The surface this nanobody covered was a mostly helical patch, with an adjoining loop, on an HTH HARE-type domain-containing protein from Eubacteriales.

The target sequence, possibly a single domain of that protein, was: MSEFDQFLDIQREIAEATLKIIDKYKGEEAPKKQRTYKLNLVEDILRSAGKPLHISEIIEIAERRFNVTLERDSIVSALVKKVKVGQKFIRTAPNTFSLKKGDGHD

The starting nanobody was: QVQLQESGGGLVQPGGSLRLSCAASGSISSSDDVGWYRQAPGKQREPVAISFSVGSTLYAEPVKGRFTISRDNAQNKVYLQMNSLKPEDTAVYYCWLYDAKTEEPSWGQGTQVTVSS

The two are predicted to dock like this:
């Protein structure tokens, strides 16, 4: 309602954007913590499914079930990196992932 | 459909503790996921802690080591122990349950937590 409240919201958005730019130039990425969290969510999505899922299905489940938005290019890049180093995930088909077999001690 | 009701919110000084409780109107199955989300002013609702039916627990990075989720399926309760509270933890906290059979989420009405000196 208030024009002043709208002004404050805009100023908040500008400040947040500036902080993101500063973090980028300093060589730190605040999203690394958020990306790790999102990878942990994907792990639990795959564990609950018990089968390989296409990235589109993983994104849909994350949003619909958990109210978490996964950006496709970011999450695929993170998953492929883990697959390349043999950690937690395998790729079973194009853009399709599951948990690595025989790596868990349960 | 399960109805969820939170309690235990309030005003607390930084460094303090609160324990949130969530009562479910129906049974909480061992196959259900349960959790706590929060929404600070001007922000989207975000997950804080999730207890997955498969036994794992996920915490948001800002709360790791300070918050602990627990569930008591026999009493149809979910808890969030919040220690070392910070002003940044100020939000409305929502109980959440994902029913594995119906594949539908349930949300509580929310309880306000305010951390202020």
């Amino acid at each position: 309602m208030s024009e002043f409240d709208q002004f404050l919201d805009i100023q908040r958005e500008i400040a947040e954007a500036t902080l993101k730019i500063i973090d980028k130039y300093k060589g730190e990425e605040a999203p690394k913590k958020q990306r790790t969290y999102k990878l942990n969510l994907v792990e639990d999505i795959l564990r609950s499914a018990g089968k390989p899922l296409h990235i589109s299905e993983i994104i849909e489940i994350a949003e619909r079930r958990f109210n978490v938005t996964l950006e496709r290019d970011s999450i695929v890049s993170a998953l492929v990196k883990k697959v390349k180093v043999g950690q937690k995930f395998i790729r079973t088909a194009p853009n399709t992932f599951s948990l690595k077999k025989g790596d868990g001690h349960d | 459909q399960v109805q969820l009701q939170e309690s235990g919110g309030g005003l607390v000084q930084p460094g303090g503790s609160l324990r949130l409780s969530c009562a479910a109107s129906g049974s909480i199955s061992s196959s259900d996921d349960v959790g706590w989300y929060r929404q600070a002013p001007g922000k989207q609702r975000e997950p804080v802690a999730i207890s997955f039916s498969v036994g794992s627990t996920l915490y948001a990075e800002p709360v790791k080591g300070r918050f602990t989720i627990s569930r008591d399926n026999a009493q149809n309760k979910v808890y969030l122990q919040m220690n070392s509270l910070k002003p940044e933890d100020t939000a409305v906290y929502y109980c959440w349950l994902y029913d594995a059979k119906t594949e539908e989420p349930s949300w509580g009405q929310g309880t306000q937590v305010t951390v202020s000196s």

Numbering ran sequentially along each chain, with no antibody scheme. Every structure and outcome here was a computed prediction, not a laboratory measurement.

The target offered greasy side chains at Y37, L41 and F66, with charges nearby at D44, R47 and R65. The binder's CDR2 lay across this patch, while D33 in CDR1 formed a salt bridge with target R65. Each variant was built on the running best and compared with it.

With D32N and W96Q in place, predicted binding was much stronger than for the starting design. Position 32, in CDR1, had no steady contact before or after. In CDR3, W96 had rested against target F66, whereas the smaller, polar glutamine only grazed R65. The binder's framework Y37 also moved its hydrogen bond from the backbone of F66 to that of R65. Removing a bulky ring may have let the binder settle differently, but neither replacement was tested alone. Both were carried forward.

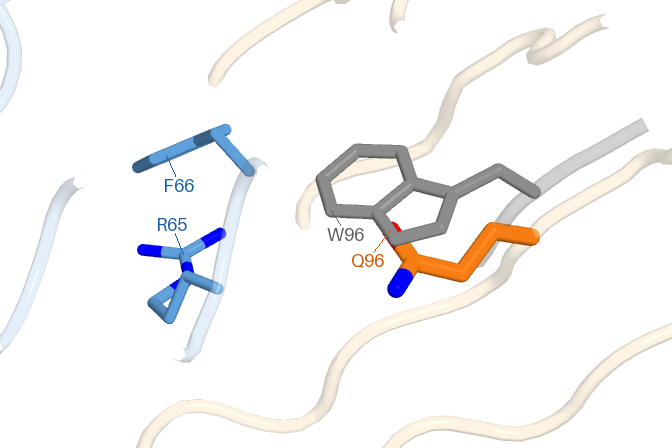
W96Q is shown near target R65 and F66, with the old side chain gray, the new one orange and target residues blue. Only one of the repeated predictions is pictured each time, with dashes for its possible hydrogen bonds; the text follows the consensus of the predictions, so the two can differ.

Predicted binding strength for the Y98W variant was lower than for the running best. This CDR3 tyrosine lay against target R65, as aromatic rings often do with arginine. Tryptophan did the same, so the contacts did not explain the loss. Y98 stayed.

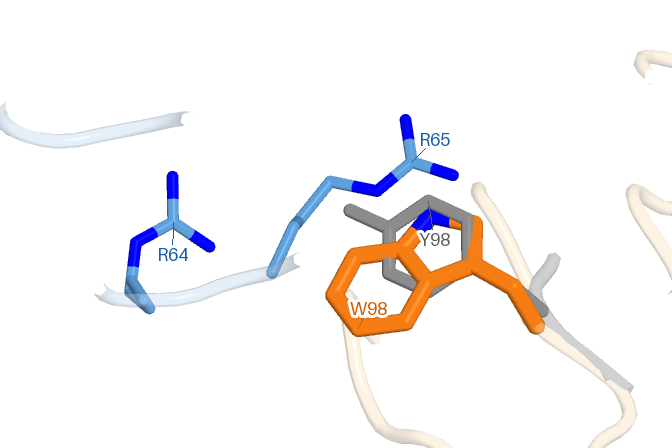
Y98W is shown with target R64 and R65.

V54T likely made the nanobody a tighter binder. Both side chains at this CDR2 position leaned on target R47. Threonine has nearly the shape of valine but swaps a methyl for a hydroxyl, which may have suited a charged neighbour, although no new hydrogen bond appeared. T54 joined N32 and Q96 in the running best.

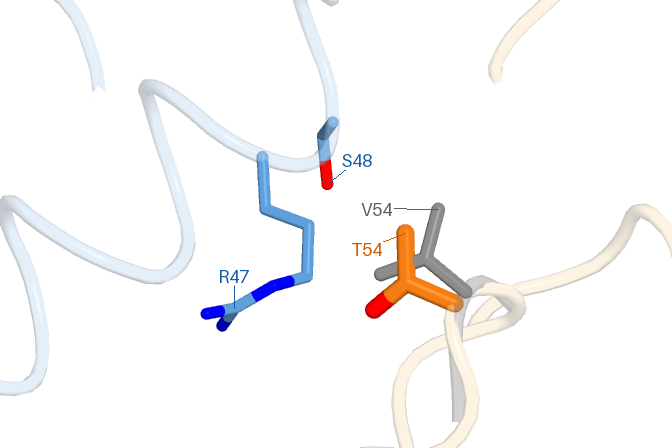
V54T is shown with target R47 and S48.

Next came T54A with Y98L, and the predicted hold on the target was much looser. The variant could not be placed reliably, so its contacts were unknown. Alanine shortened the side chain that had met target R47, and leucine removed the ring beside R65. Either could have mattered.

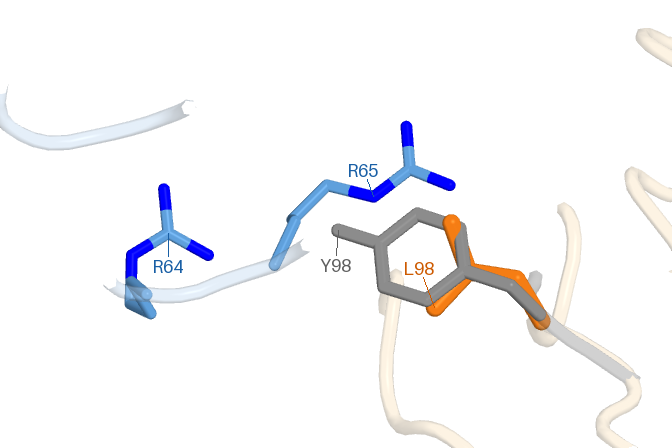
Y98L is shown near target R64 and R65, with the variant laid onto the earlier design's pose.

For L58M with Y98F, binding was expected to fall sharply. In CDR2, L58 had nestled against target Y37, N40 and L41. Methionine is similarly greasy but more flexible, while phenylalanine at 98 kept the ring and dropped only the hydroxyl. Mild as both looked, no dependable arrangement emerged, and their effects could not be separated.

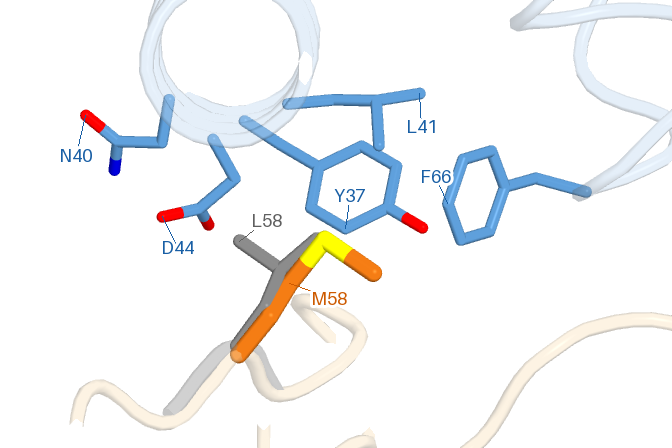
L58M is shown by target Y37, N40, L41, D44 and F66, overlaid on the earlier pose.

With F52Y and T54Y, modelled binding was far weaker than for the running best. F52, in CDR2, had sat against target D44 and F66. Tyrosine kept those contacts and added a hydrogen bond to D44, and Y54 still met R47. But binder S56 lost its own hydrogen bond to D44, and L58 left target L41. The larger side chains may have displaced their neighbours.

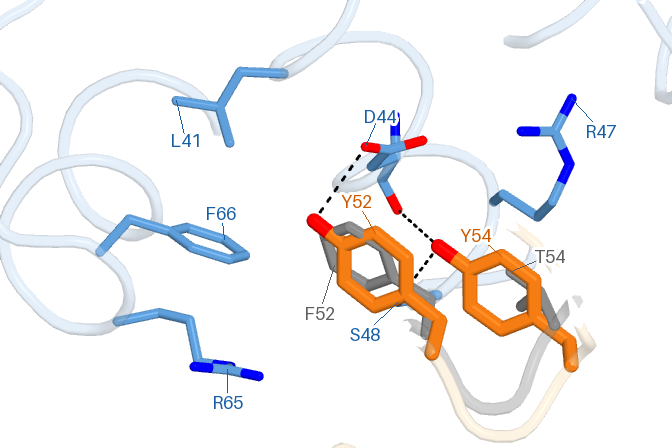
F52Y and T54Y are shown with target L41, D44, R47, S48, R65 and F66.

Computed binding for the F52I and Y59E variant was much lower. Isoleucine replaced the flat ring against target F66 with a branched chain, and glutamate put a charge on a CDR2 position that had only brushed target Y37. The binder's position was too uncertain to show which mattered more.

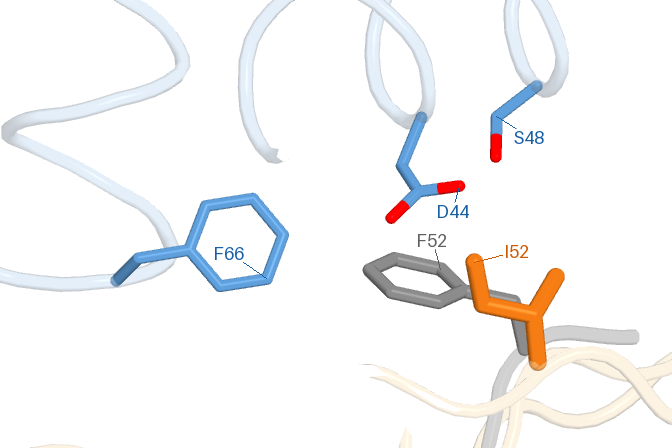
F52I is shown by target D44, S48 and F66, overlaid on the earlier pose.

Y59Q with Y98H likely made a far looser binder. Glutamine removed the ring that had skimmed target Y37, and histidine offered R65 a smaller, more polar ring than tyrosine. With no trustworthy complex to inspect, the cause remained open.

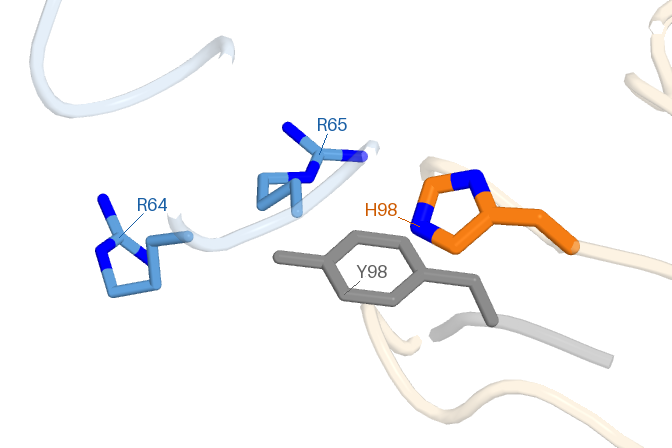
Y98H is shown with target R64 and R65.

Then came F52L with S56Q, and the predicted grip loosened greatly. Both positions, in CDR2, had faced target D44. Leucine gave up the aromatic face, and glutamine carried its polar group farther out than serine's hydroxyl. That might have spoiled the fit around D44, but the new contacts could not be established.

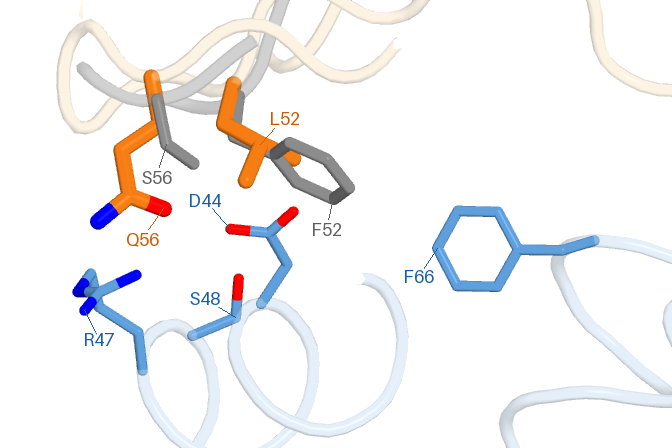
F52L and S56Q are shown by target D44, R47, S48 and F66, overlaid on the earlier pose.

For S56T alone, binding was expected to drop steeply. Threonine retained the hydroxyl that serine had offered target D44 and added just a methyl, yet the binder found no convincing placement. Perhaps this position had little room for anything larger than serine, which would also fit the glutamine variant.

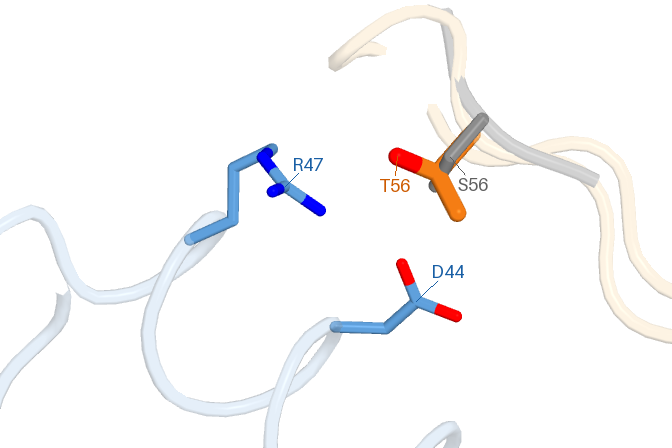
S56T is shown by target D44 and R47, overlaid on the earlier pose.

With Y59S in place, predicted binding was much weaker, and the docking became uncertain. The tyrosine's faint contact with target Y37 did not explain so large an effect. It may instead have supported the binder's own structure beside L58.

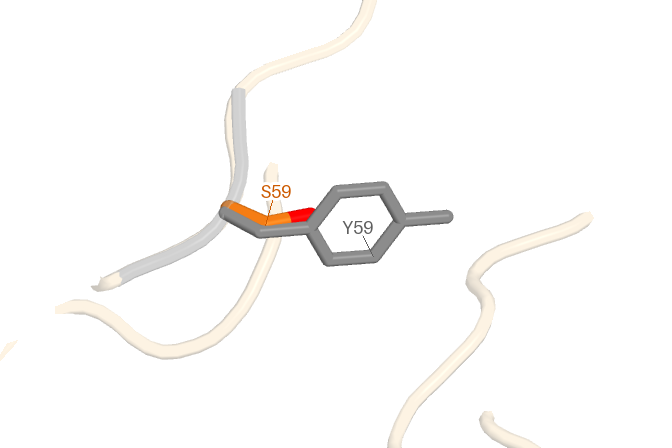
Y59S is overlaid on the earlier pose, with no target residue close enough to be drawn.

Modelled binding for the T54W and L58V variant was far below the running best. Tryptophan brought a large ring to the position beside target R47, while valine shortened the side chain that had reached Y37, N40 and L41. Crowding or lost reach was plausible, but no reliable structure distinguished them.

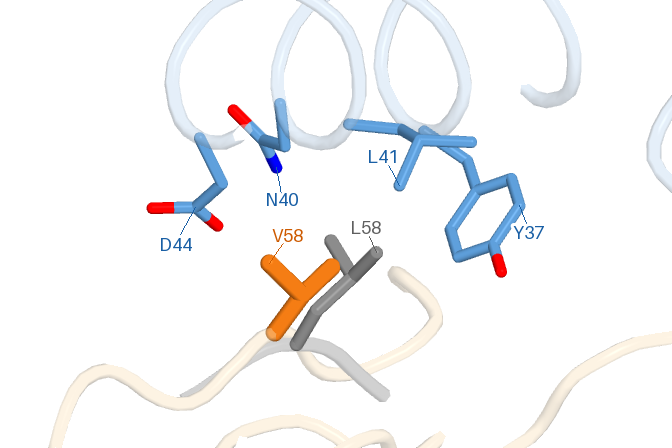
L58V is shown with target Y37, N40, L41 and D44.

F52L with L58F likely gave a much looser binder. This swap preserved the overall composition but moved the ring from beside target F66 to the position facing Y37 and L41. The complex was poorly defined, suggesting that shape at one or both sites mattered beyond greasiness.

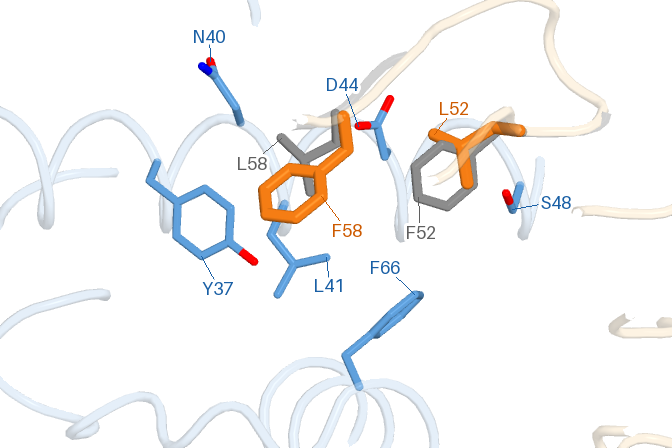
L58F and F52L are shown by target Y37, N40, L41, D44, S48 and F66, overlaid on the earlier pose.

F52Y was then tried alone, and the computed hold was much looser. Tyrosine again touched target D44 and F66 and hydrogen-bonded to D44. Meanwhile, binder S56 lost its bond to D44, T54 came away from R47, and binder Y37 lost its bond to the R65 backbone. So the added hydroxyl sufficed for a large predicted loss, perhaps by shifting the binder. A new hydrogen bond had to be weighed against those it disturbed.

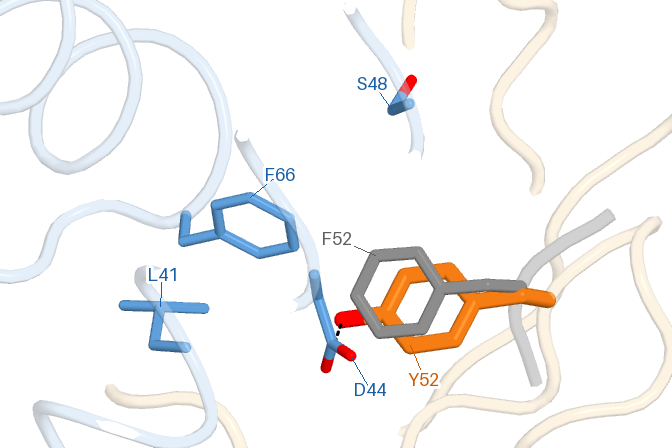
F52Y is shown with target L41, D44, S48 and F66.

For F52L with Y98I, binding was expected to fall a long way. Aliphatic chains replaced the rings against target F66 and R65, and no credible binding geometry emerged. Losing those flat faces was a possible cause, though the pair did not reveal each one's share.

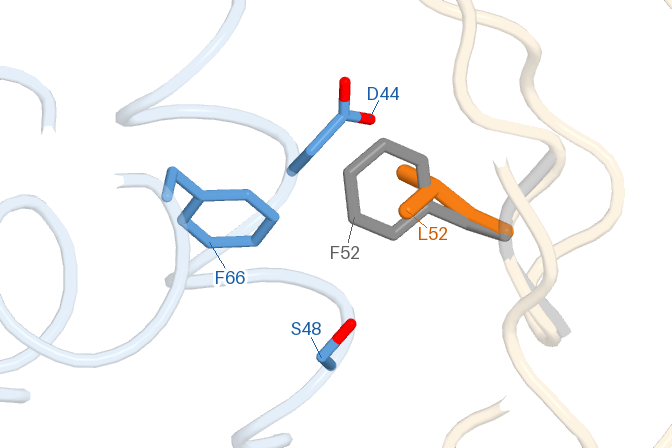
F52L is shown by target D44, S48 and F66, overlaid on the earlier pose.

With F52K and Y59W, predicted binding was far weaker than for the running best. Lysine formed a salt bridge with target D44, but lost F66 and came close to the positively charged R65. W59, like the tyrosine, hardly reached target Y37. Binder L58 shifted from that residue toward D44 and F66, and binder E103 gained a salt bridge with R64, while the T54 contact with R47 and the S56 bond to D44 disappeared. The new charge pairs apparently did not repay the rearrangement.

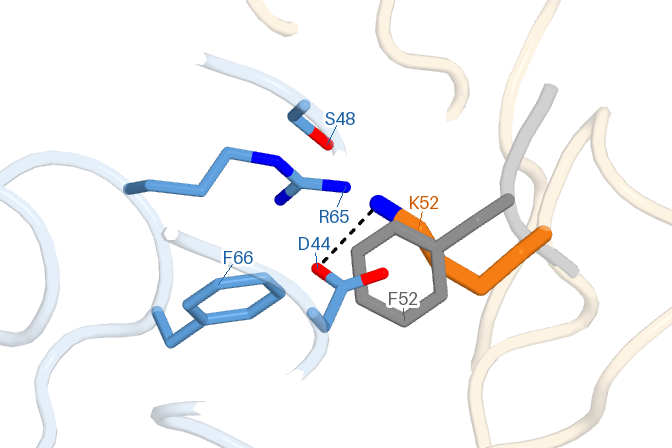
F52K is shown with target D44, S48, R65 and F66.

The best design overall carried D32N, V54T and W96Q. It was predicted to bind much more strongly than the start, with moderate confidence in its interface.

Its sequence was: QVQLQESGGGLVQPGGSLRLSCAASGSISSSNDVGWYRQAPGKQREPVAISFSTGSTLYAEPVKGRFTISRDNAQNKVYLQMNSLKPEDTAVYYCQLYDAKTEEPSWGQGTQVTVSS

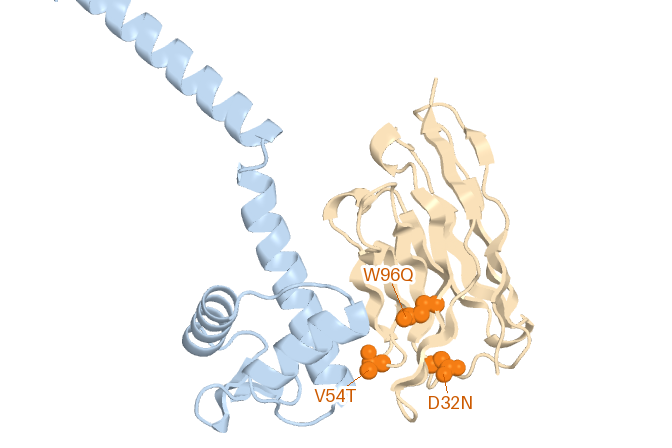
The whole final complex is shown with the target pale blue, the binder pale orange and the side chains that differ from the start as orange spheres.

So what did this target want? The predictions favored hydrophobic cover for target F66, supplied by binder Y37, I50 and F52, with leucine at 58 against target Y37, N40 and L41. They favored small hydroxyl side chains beside the charges: serine at 56 for D44 and threonine at 54 for R47. Target R65 was held by the D33 salt bridge, the Y98 ring and a bond from binder Y37 to its backbone. At the edges, binder R45, P47 and E61 met target N67, V68 and K33, respectively. N32 and Q96 were favored as a pair.

The predictions argued against a hydroxyl on the ring at 52, extra bulk at 56 or 98, and trimming Y59 to serine. Every variant that altered F52, S56, L58, Y59 or Y98 fared worse, although L58 was only ever changed in company. Above all, they favored preserving the existing fit around D44 and F66 over adding a bond that disrupted it.